Reading a nanobody's interface with acyl-CoA-binding protein

An arginine sits in a loop of this target, a Comamonadaceae acyl-CoA-binding protein, beside helices that present leucines, tyrosines and lysines. Our binder is a nanobody, numbered sequentially along its chain rather than by an antibody scheme. Every structure and every effect on binding here is predicted by computation, not measured.

The target: MSDLNTAFEAAKEAALNMSERPDNQTLLKLYGLYKQGAHGDNNEPKPGFTDFVASAKWNAWNQCKGMAQDDAKQQYIDMIQELL

The starting nanobody: QVQLQESGGGLVQAGGSLTLSCAVSGLIRLIDVLGWFRQAPGKEREFVAAIDTLDDKTYYTDSVKGRFTISRDNAKNTVFLQMNSLKPEDTAVYYCAAAPFLYYDSVYDAPDYHYWGQGTQVTVSS

Computed backbone of the complex, before any changes:
Amino acid sequence: MSDLNTAFEAAKEAALNMSERPDNQTLLKLYGLYKQGAHGDNNEPKPGFTDFVASAKWNAWNQCKGMAQDDAKQQYIDMIQELL
Amino acid sequence: QVQLQESGGGLVQAGGSLTLSCAVSGLIRLIDVLGWFRQAPGKEREFVAAIDTLDDKTYYTDSVKGRFTISRDNAKNTVFLQMNSLKPEDTAVYYCAAAPFLYYDSVYDAPDYHYWGQGTQVTVSS
Repeated sequence: MSDLNTAFEAAKEAALNMSERPDNQTLLKLYGLYKQGAHGDNNEPKPGFTDFVASAKWNAWNQCKGMAQDDAKQQYIDMIQELL
Repeated sequence: QVQLQESGGGLVQAGGSLTLSCAVSGLIRLIDVLGWFRQAPGKEREFVAAIDTLDDKTYYTDSVKGRFTISRDNAKNTVFLQMNSLKPEDTAVYYCAAAPFLYYDSVYDAPDYHYWGQGTQVTVSS
């Protein structure tokens, strides 16, 4: 538990030091996995119709619905490590 | 790999105006939100304003709505905070902050901002 949580937070910090910005699809997948890992299933109301960035993020999190938090944390860590 | 440098702070009388600037350098392409926070003596750092660099959507804490305007100049990689109708309660150190696209919780949350400037003092006298 604490090792996974430590690695999860370390991966978040490591992402800030990327030399190249990943494509938007990759960034949204990372976002969804982070939110699923940190908070579990998306129970937030869908953002306003015209808020395209917020809607994309909401959808990315919603696509992870049902995934166990620890599984989401591990997938996030693995994906960040592949991008470094 | 992102550096932030604030300027424009100072002493101003209540009712006055001041413009803060923040020069942003380094891997700017990674930054999706630029914001301003402030910290008054003996208080926690609080959110003031933010701008999302992808769609230019702006966000403000309630106490500054209608008085402060956040804006940016993409050509110069500079973010501004125009502060009008200043009150003594606005006295604080103002910090420029930047968050990557991976700002996971919200534009309002200081922990999502991973790059910070050194701060600039704003003092509003009565």

That arginine is the target's R21. At the start, the binder's CDR1 lies against it, with D32 forming a salt bridge, while CDR3 meets the helices. Each trial edits the best design so far, called the parent.

We begin in CDR1 with I28N and R29V. I28 has no lasting contact, and R29 hydrogen-bonds through its backbone to target R21. Is the variant better, worse or the same for binding? Better, the prediction says, and it becomes the parent. V29 keeps that bond and nestles against target M18, E20 and R21, while N28 grazes target L16. The pose shifts, and binder Y103 now bonds to the backbone of target K12. Removing a positive charge near R21 may help, though neither edit can be credited alone.

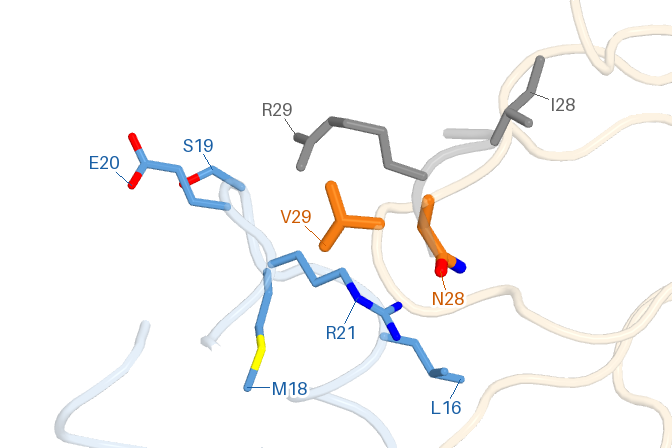
R29V and I28N near target L16 and M18 to R21, with the old binder laid onto the new pose, old side chains gray, new ones orange and target residues blue. In every panel, a dashed line is a polar contact in that particular model; the text follows the consensus of the predictions, so the two can differ.

In this pose, CDR2's L54 only brushes target R21. Does L54R improve affinity? Yes, predicted affinity rises sharply, and the edit is kept. R54 lies close to R21, and binder H114 regains its packing on target L16. Two neighbouring positive charges would normally repel, so the contacts do not readily explain this. Arginines can stack their flat ends, which is one possibility.

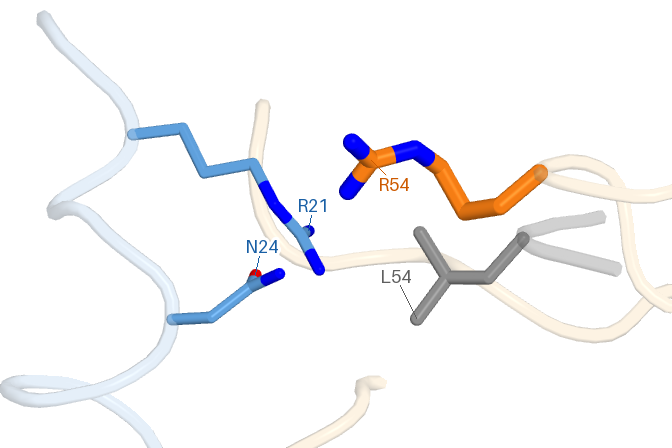
L54R beside target R21 and N24.

In CDR3, Y103 rests against target K12, L16, Y34 and Y76, hydrogen-bonding to Y76 and the K12 backbone. Y104 makes a backbone bond to target K57. What do Y103S and Y104P do to recognition? Predicted recognition suffers badly, and the parent stays. The variant cannot be placed reliably. Serine is probably too short to replace the ring, and proline constrains the backbone and removes its amide hydrogen.

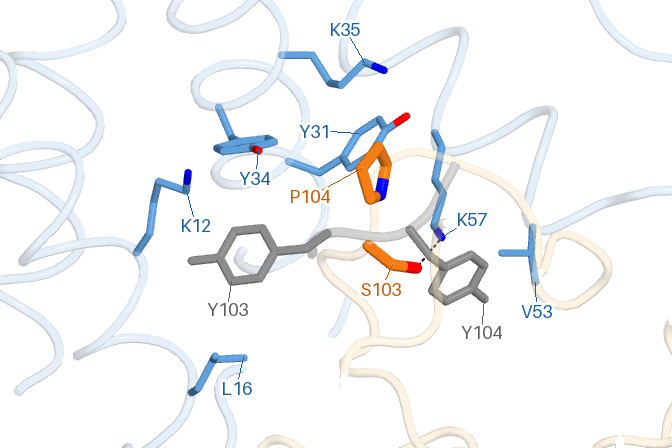
Y103S and Y104P with target K12, L16, Y31, Y34, K35, V53 and K57.

Binder V29 lies along target M18, E20 and R21, and Y115 in CDR3 skims target L16. With V29I and Y115N, is binding better, worse or unchanged? Much worse, by prediction. I29 keeps the backbone bond but loses M18, N115 makes no lasting contact, and binder L30 leaves target A15. The loop may have little room for extra bulk, but either edit could be responsible.

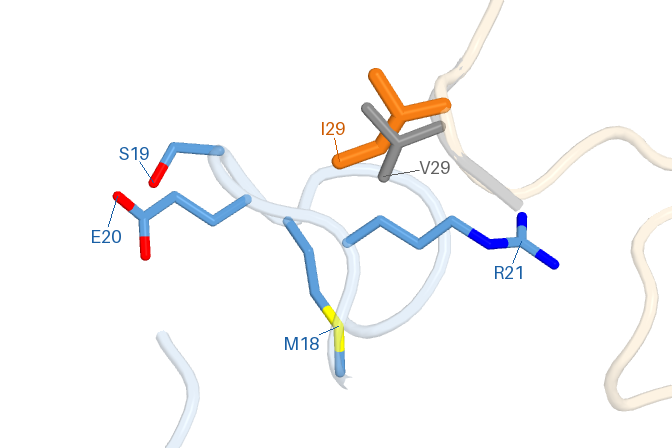
V29I against target M18, S19, E20 and R21.

CDR3's L102 sits against target L27, L30 and Y31. Would L102N raise affinity? No, computed affinity falls steeply, and no dependable pose emerges. Asparagine is close to leucine in size, so the likely problem is polarity: its amide would give up water for a greasy patch with few hydrogen-bonding partners.

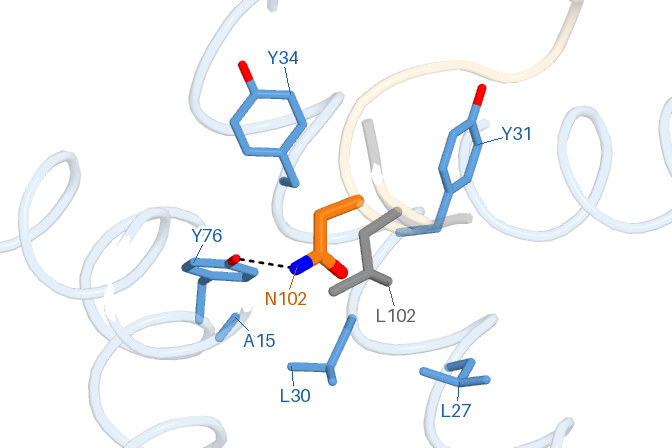
L102N among target A15, L27, L30, Y31, Y34 and Y76.

Neither D55 nor D56 in CDR2 keeps hold of the target. How do D55N and D56G affect recognition? It is predicted to improve, and both edits pass into the parent. N55 just reaches target V53, and G56 has no persistent contact, so direct interactions explain little. Shedding negative charge in the vicinity of target D51 may help, as may glycine's backbone freedom.

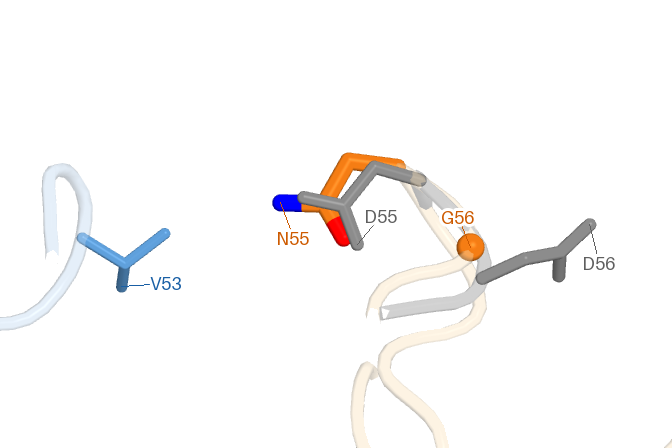
D55N and D56G near target V53.

Now take D52Y with Y103L. The binder's D52, in CDR2, lightly touches target V53, while Y103 packs against target K12, L16 and Y34 and holds its hydrogen bonds. Better, worse or the same? Far worse in the prediction, with no trustworthy pose. Leucine is hydrophobic but has neither ring nor hydroxyl, which may matter, although the larger residue at 52 could also interfere.

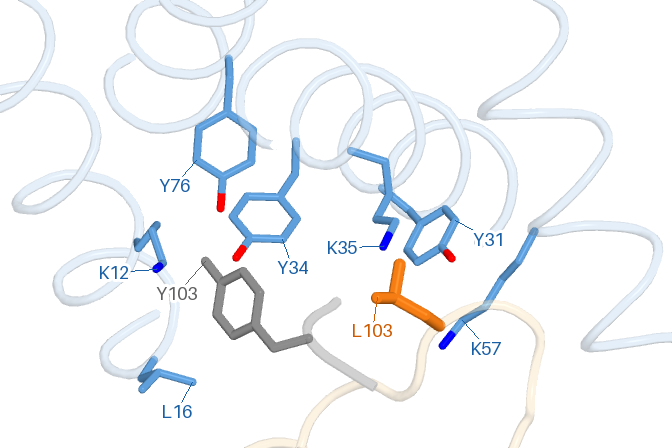
Y103L, laid onto the parent's pose, with target K12, L16, Y31, Y34, K35, K57 and Y76.

In CDR3, S106 has no regular partner and H114 leans on target L16. Do S106T and H114R improve affinity? No, modelled affinity is about steady, so the parent is retained. T106 stays free, while R114 keeps L16 and adds a salt bridge to target E13. Binder Y104 gains packing on target K57, but N28 loses its packing on L16. These changes may cancel, and a salt bridge exposed to water often adds little.

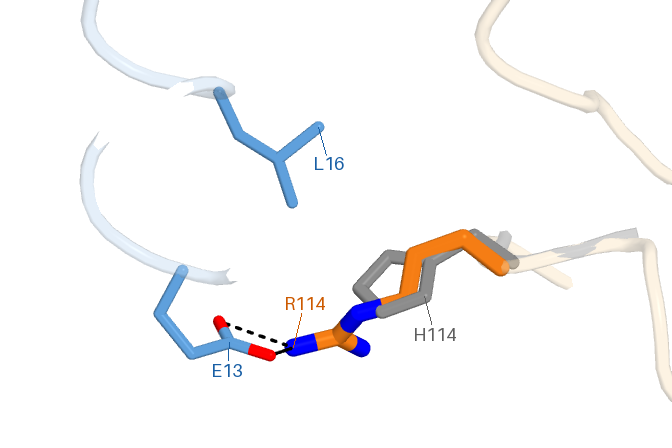
H114R with target E13 and L16.

Consider Y103V and Y104R, replacing the binder's ring beside target Y34 and Y76 and the tyrosine whose backbone bonds to target K57. What becomes of recognition? It is expected to deteriorate greatly, and the variant finds no convincing placement. Valine probably cannot span the tyrosine's space, and arginine may bring unwelcome charge near the target's lysines.

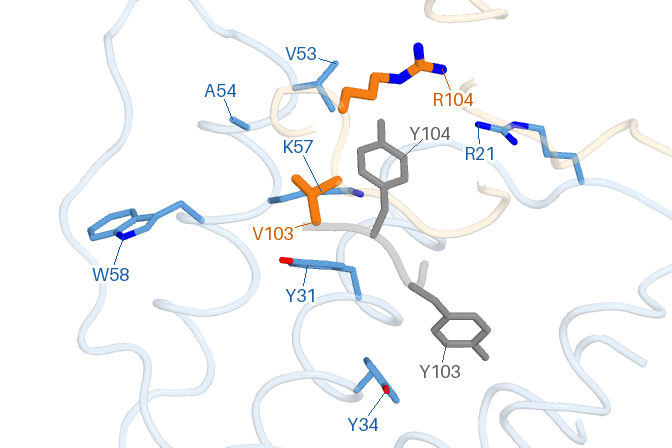
Y103V and Y104R, laid onto the parent's pose, with target R21, Y31, Y34, V53, A54, K57 and W58.

Binder R54 now rests on target R21, and Y115 still skims target L16. Where do R54W and Y115V leave binding against the parent? Far behind, by computation. W54 lies against target N24 and V53 instead of R21, V115 has no lasting contact, and binder N28 stops packing on L16. Leaving R21 may be costly, but the second edit clouds that inference.

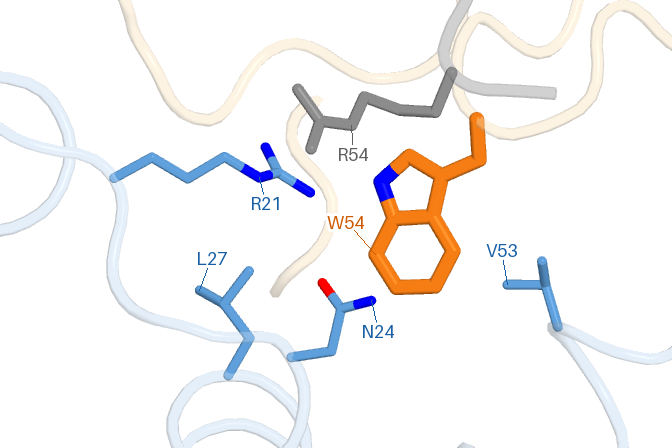
R54W with target R21, N24, L27 and V53.

Can Y103K and Y115T improve affinity, given that binder Y103 packs on target K12, L16 and Y34 while Y115 only grazes L16? No, predicted affinity drops heavily. K103 merely brushes L16, and T115 holds nothing. CDR1 loses packing on target A15, L16 and M18, though binder L30 gains R21. A flexible, positive side chain beside K12 is probably a poor substitute for the ring.

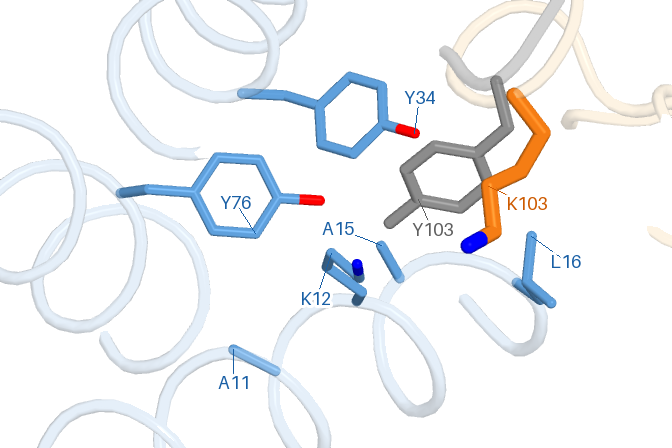
Y103K with target A11, K12, A15, L16, Y34 and Y76.

CDR1's D32 forms a salt bridge with target R21. How does D32Y change recognition? The prediction shows a large loss. Y32 makes only glancing contact with target R21 and L27, and the salt bridge is gone. This edit stands alone, so it strongly suggests that the negative charge matters, perhaps especially with binder R54 also close to R21.

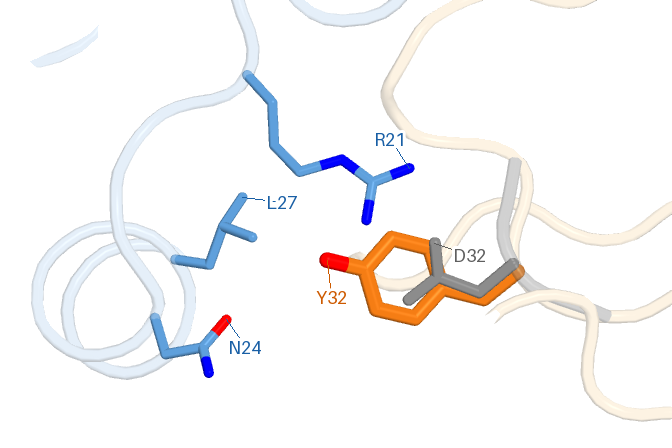
D32Y beside target R21, N24 and L27.

Next come V29W and Y103M. Binder V29 lines the target's M18 to R21 loop, and Y103 hydrogen-bonds to target K12 and Y76. Is the variant stronger, weaker or level? Much weaker, as modelled. W29 adds packing on target P22 and a bond to the M18 backbone, but binder N28 and L30 lose their packing on target L16 and A15. M103 keeps packing on K12 and L16 while losing Y34 and its hydrogen bonds. The gains at the loop apparently cannot offset the losses at the helices.

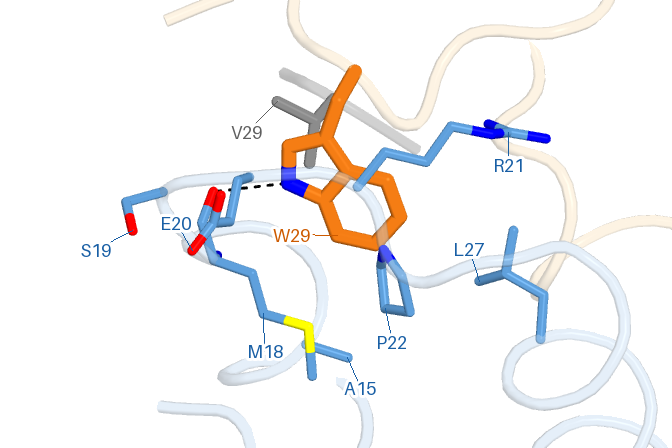
V29W with target A15, M18 to P22, and L27.

Binder L102 covers target L27, L30 and Y31, next to Y103 against target K12, L16 and Y34. Do L102Y and Y103H increase affinity? No, it is predicted to fall a long way, and the pose becomes uncertain. Tyrosine may overfill the leucine's place, while histidine, though aromatic, may be too short to reach target Y76.

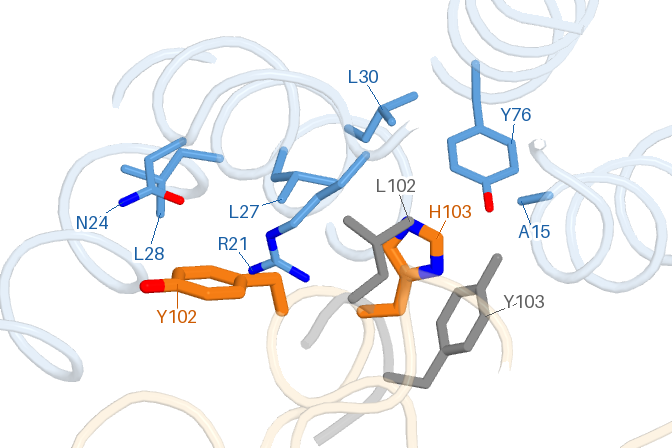
L102Y and Y103H with target A15, R21, N24, L27, L28, L30 and Y76.

The binder's Y104 holds target K57 through a backbone bond. What is the effect of Y104L on recognition? Computed recognition suffers severely. L104 keeps that bond, yet binder L102 loses target L27 and binder L30 loses target A15, while V29 picks up target S19. The local contact does not explain the drop; the ring may help hold CDR3 in shape.

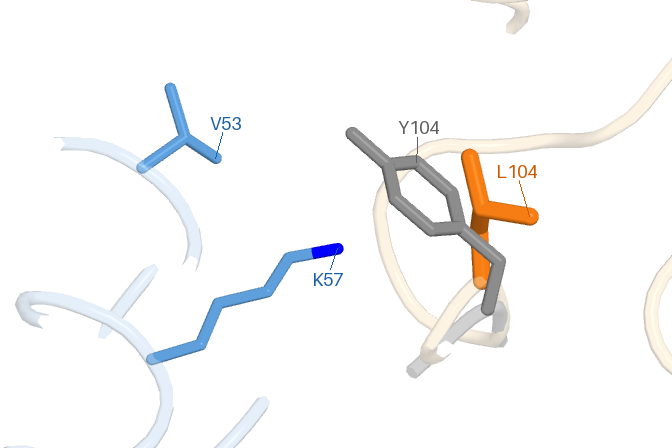
Y104L near target V53 and K57.

Binder N28 packs on target L16 and bonds to its backbone, while R54 lies against target R21. Are N28S and R54Y better, worse or the same for binding? Far worse, the prediction says. S28 keeps the bond but not the packing, and Y54 only skims target R21 and N24. Both edits give up close contact, so either could account for the loss.

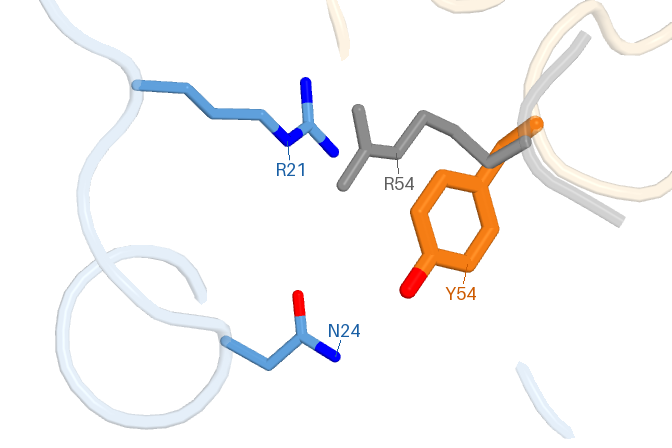
R54Y beside target R21 and N24.

The best design overall carries I28N, R29V, L54R, D55N and D56G. It is predicted to bind far better than the start, with a confidently modelled interface.

Its sequence: QVQLQESGGGLVQAGGSLTLSCAVSGLNVLIDVLGWFRQAPGKEREFVAAIDTRNGKTYYTDSVKGRFTISRDNAKNTVFLQMNSLKPEDTAVYYCAAAPFLYYDSVYDAPDYHYWGQGTQVTVSS

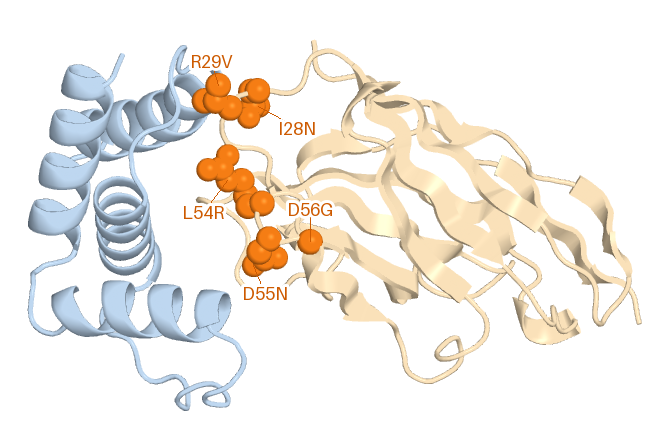
The whole final complex, with the target pale blue, the binder pale orange and side chains that differ from the start as orange spheres.

So what does this target want? Around its R21 loop, the predictions favor a binder with an acid at 32, a compact valine at 29 and, despite the like charge, arginine at 54. Asparagine at 28 and uncharged residues at 55 and 56 are favored too, though each was introduced as part of a pair.

On the helices, they favor leucine at binder position 102 against target L27, L30 and Y31, tyrosine at 103 reaching target K12, Y34 and Y76, and tyrosine at 104. Binder F101, on target L27, L28 and K57, and D105, paired with target K35, also carry contacts but are untested. Positions 106 and 114 appear more tolerant.

The predictions argue against a polar residue at 102, losing the acid at 32 or replacing the ring at 104. Every variant that changes Y103 or Y115, enlarges V29 or puts an aromatic at 54 also fares poorly, although each carries a second edit that may share the blame.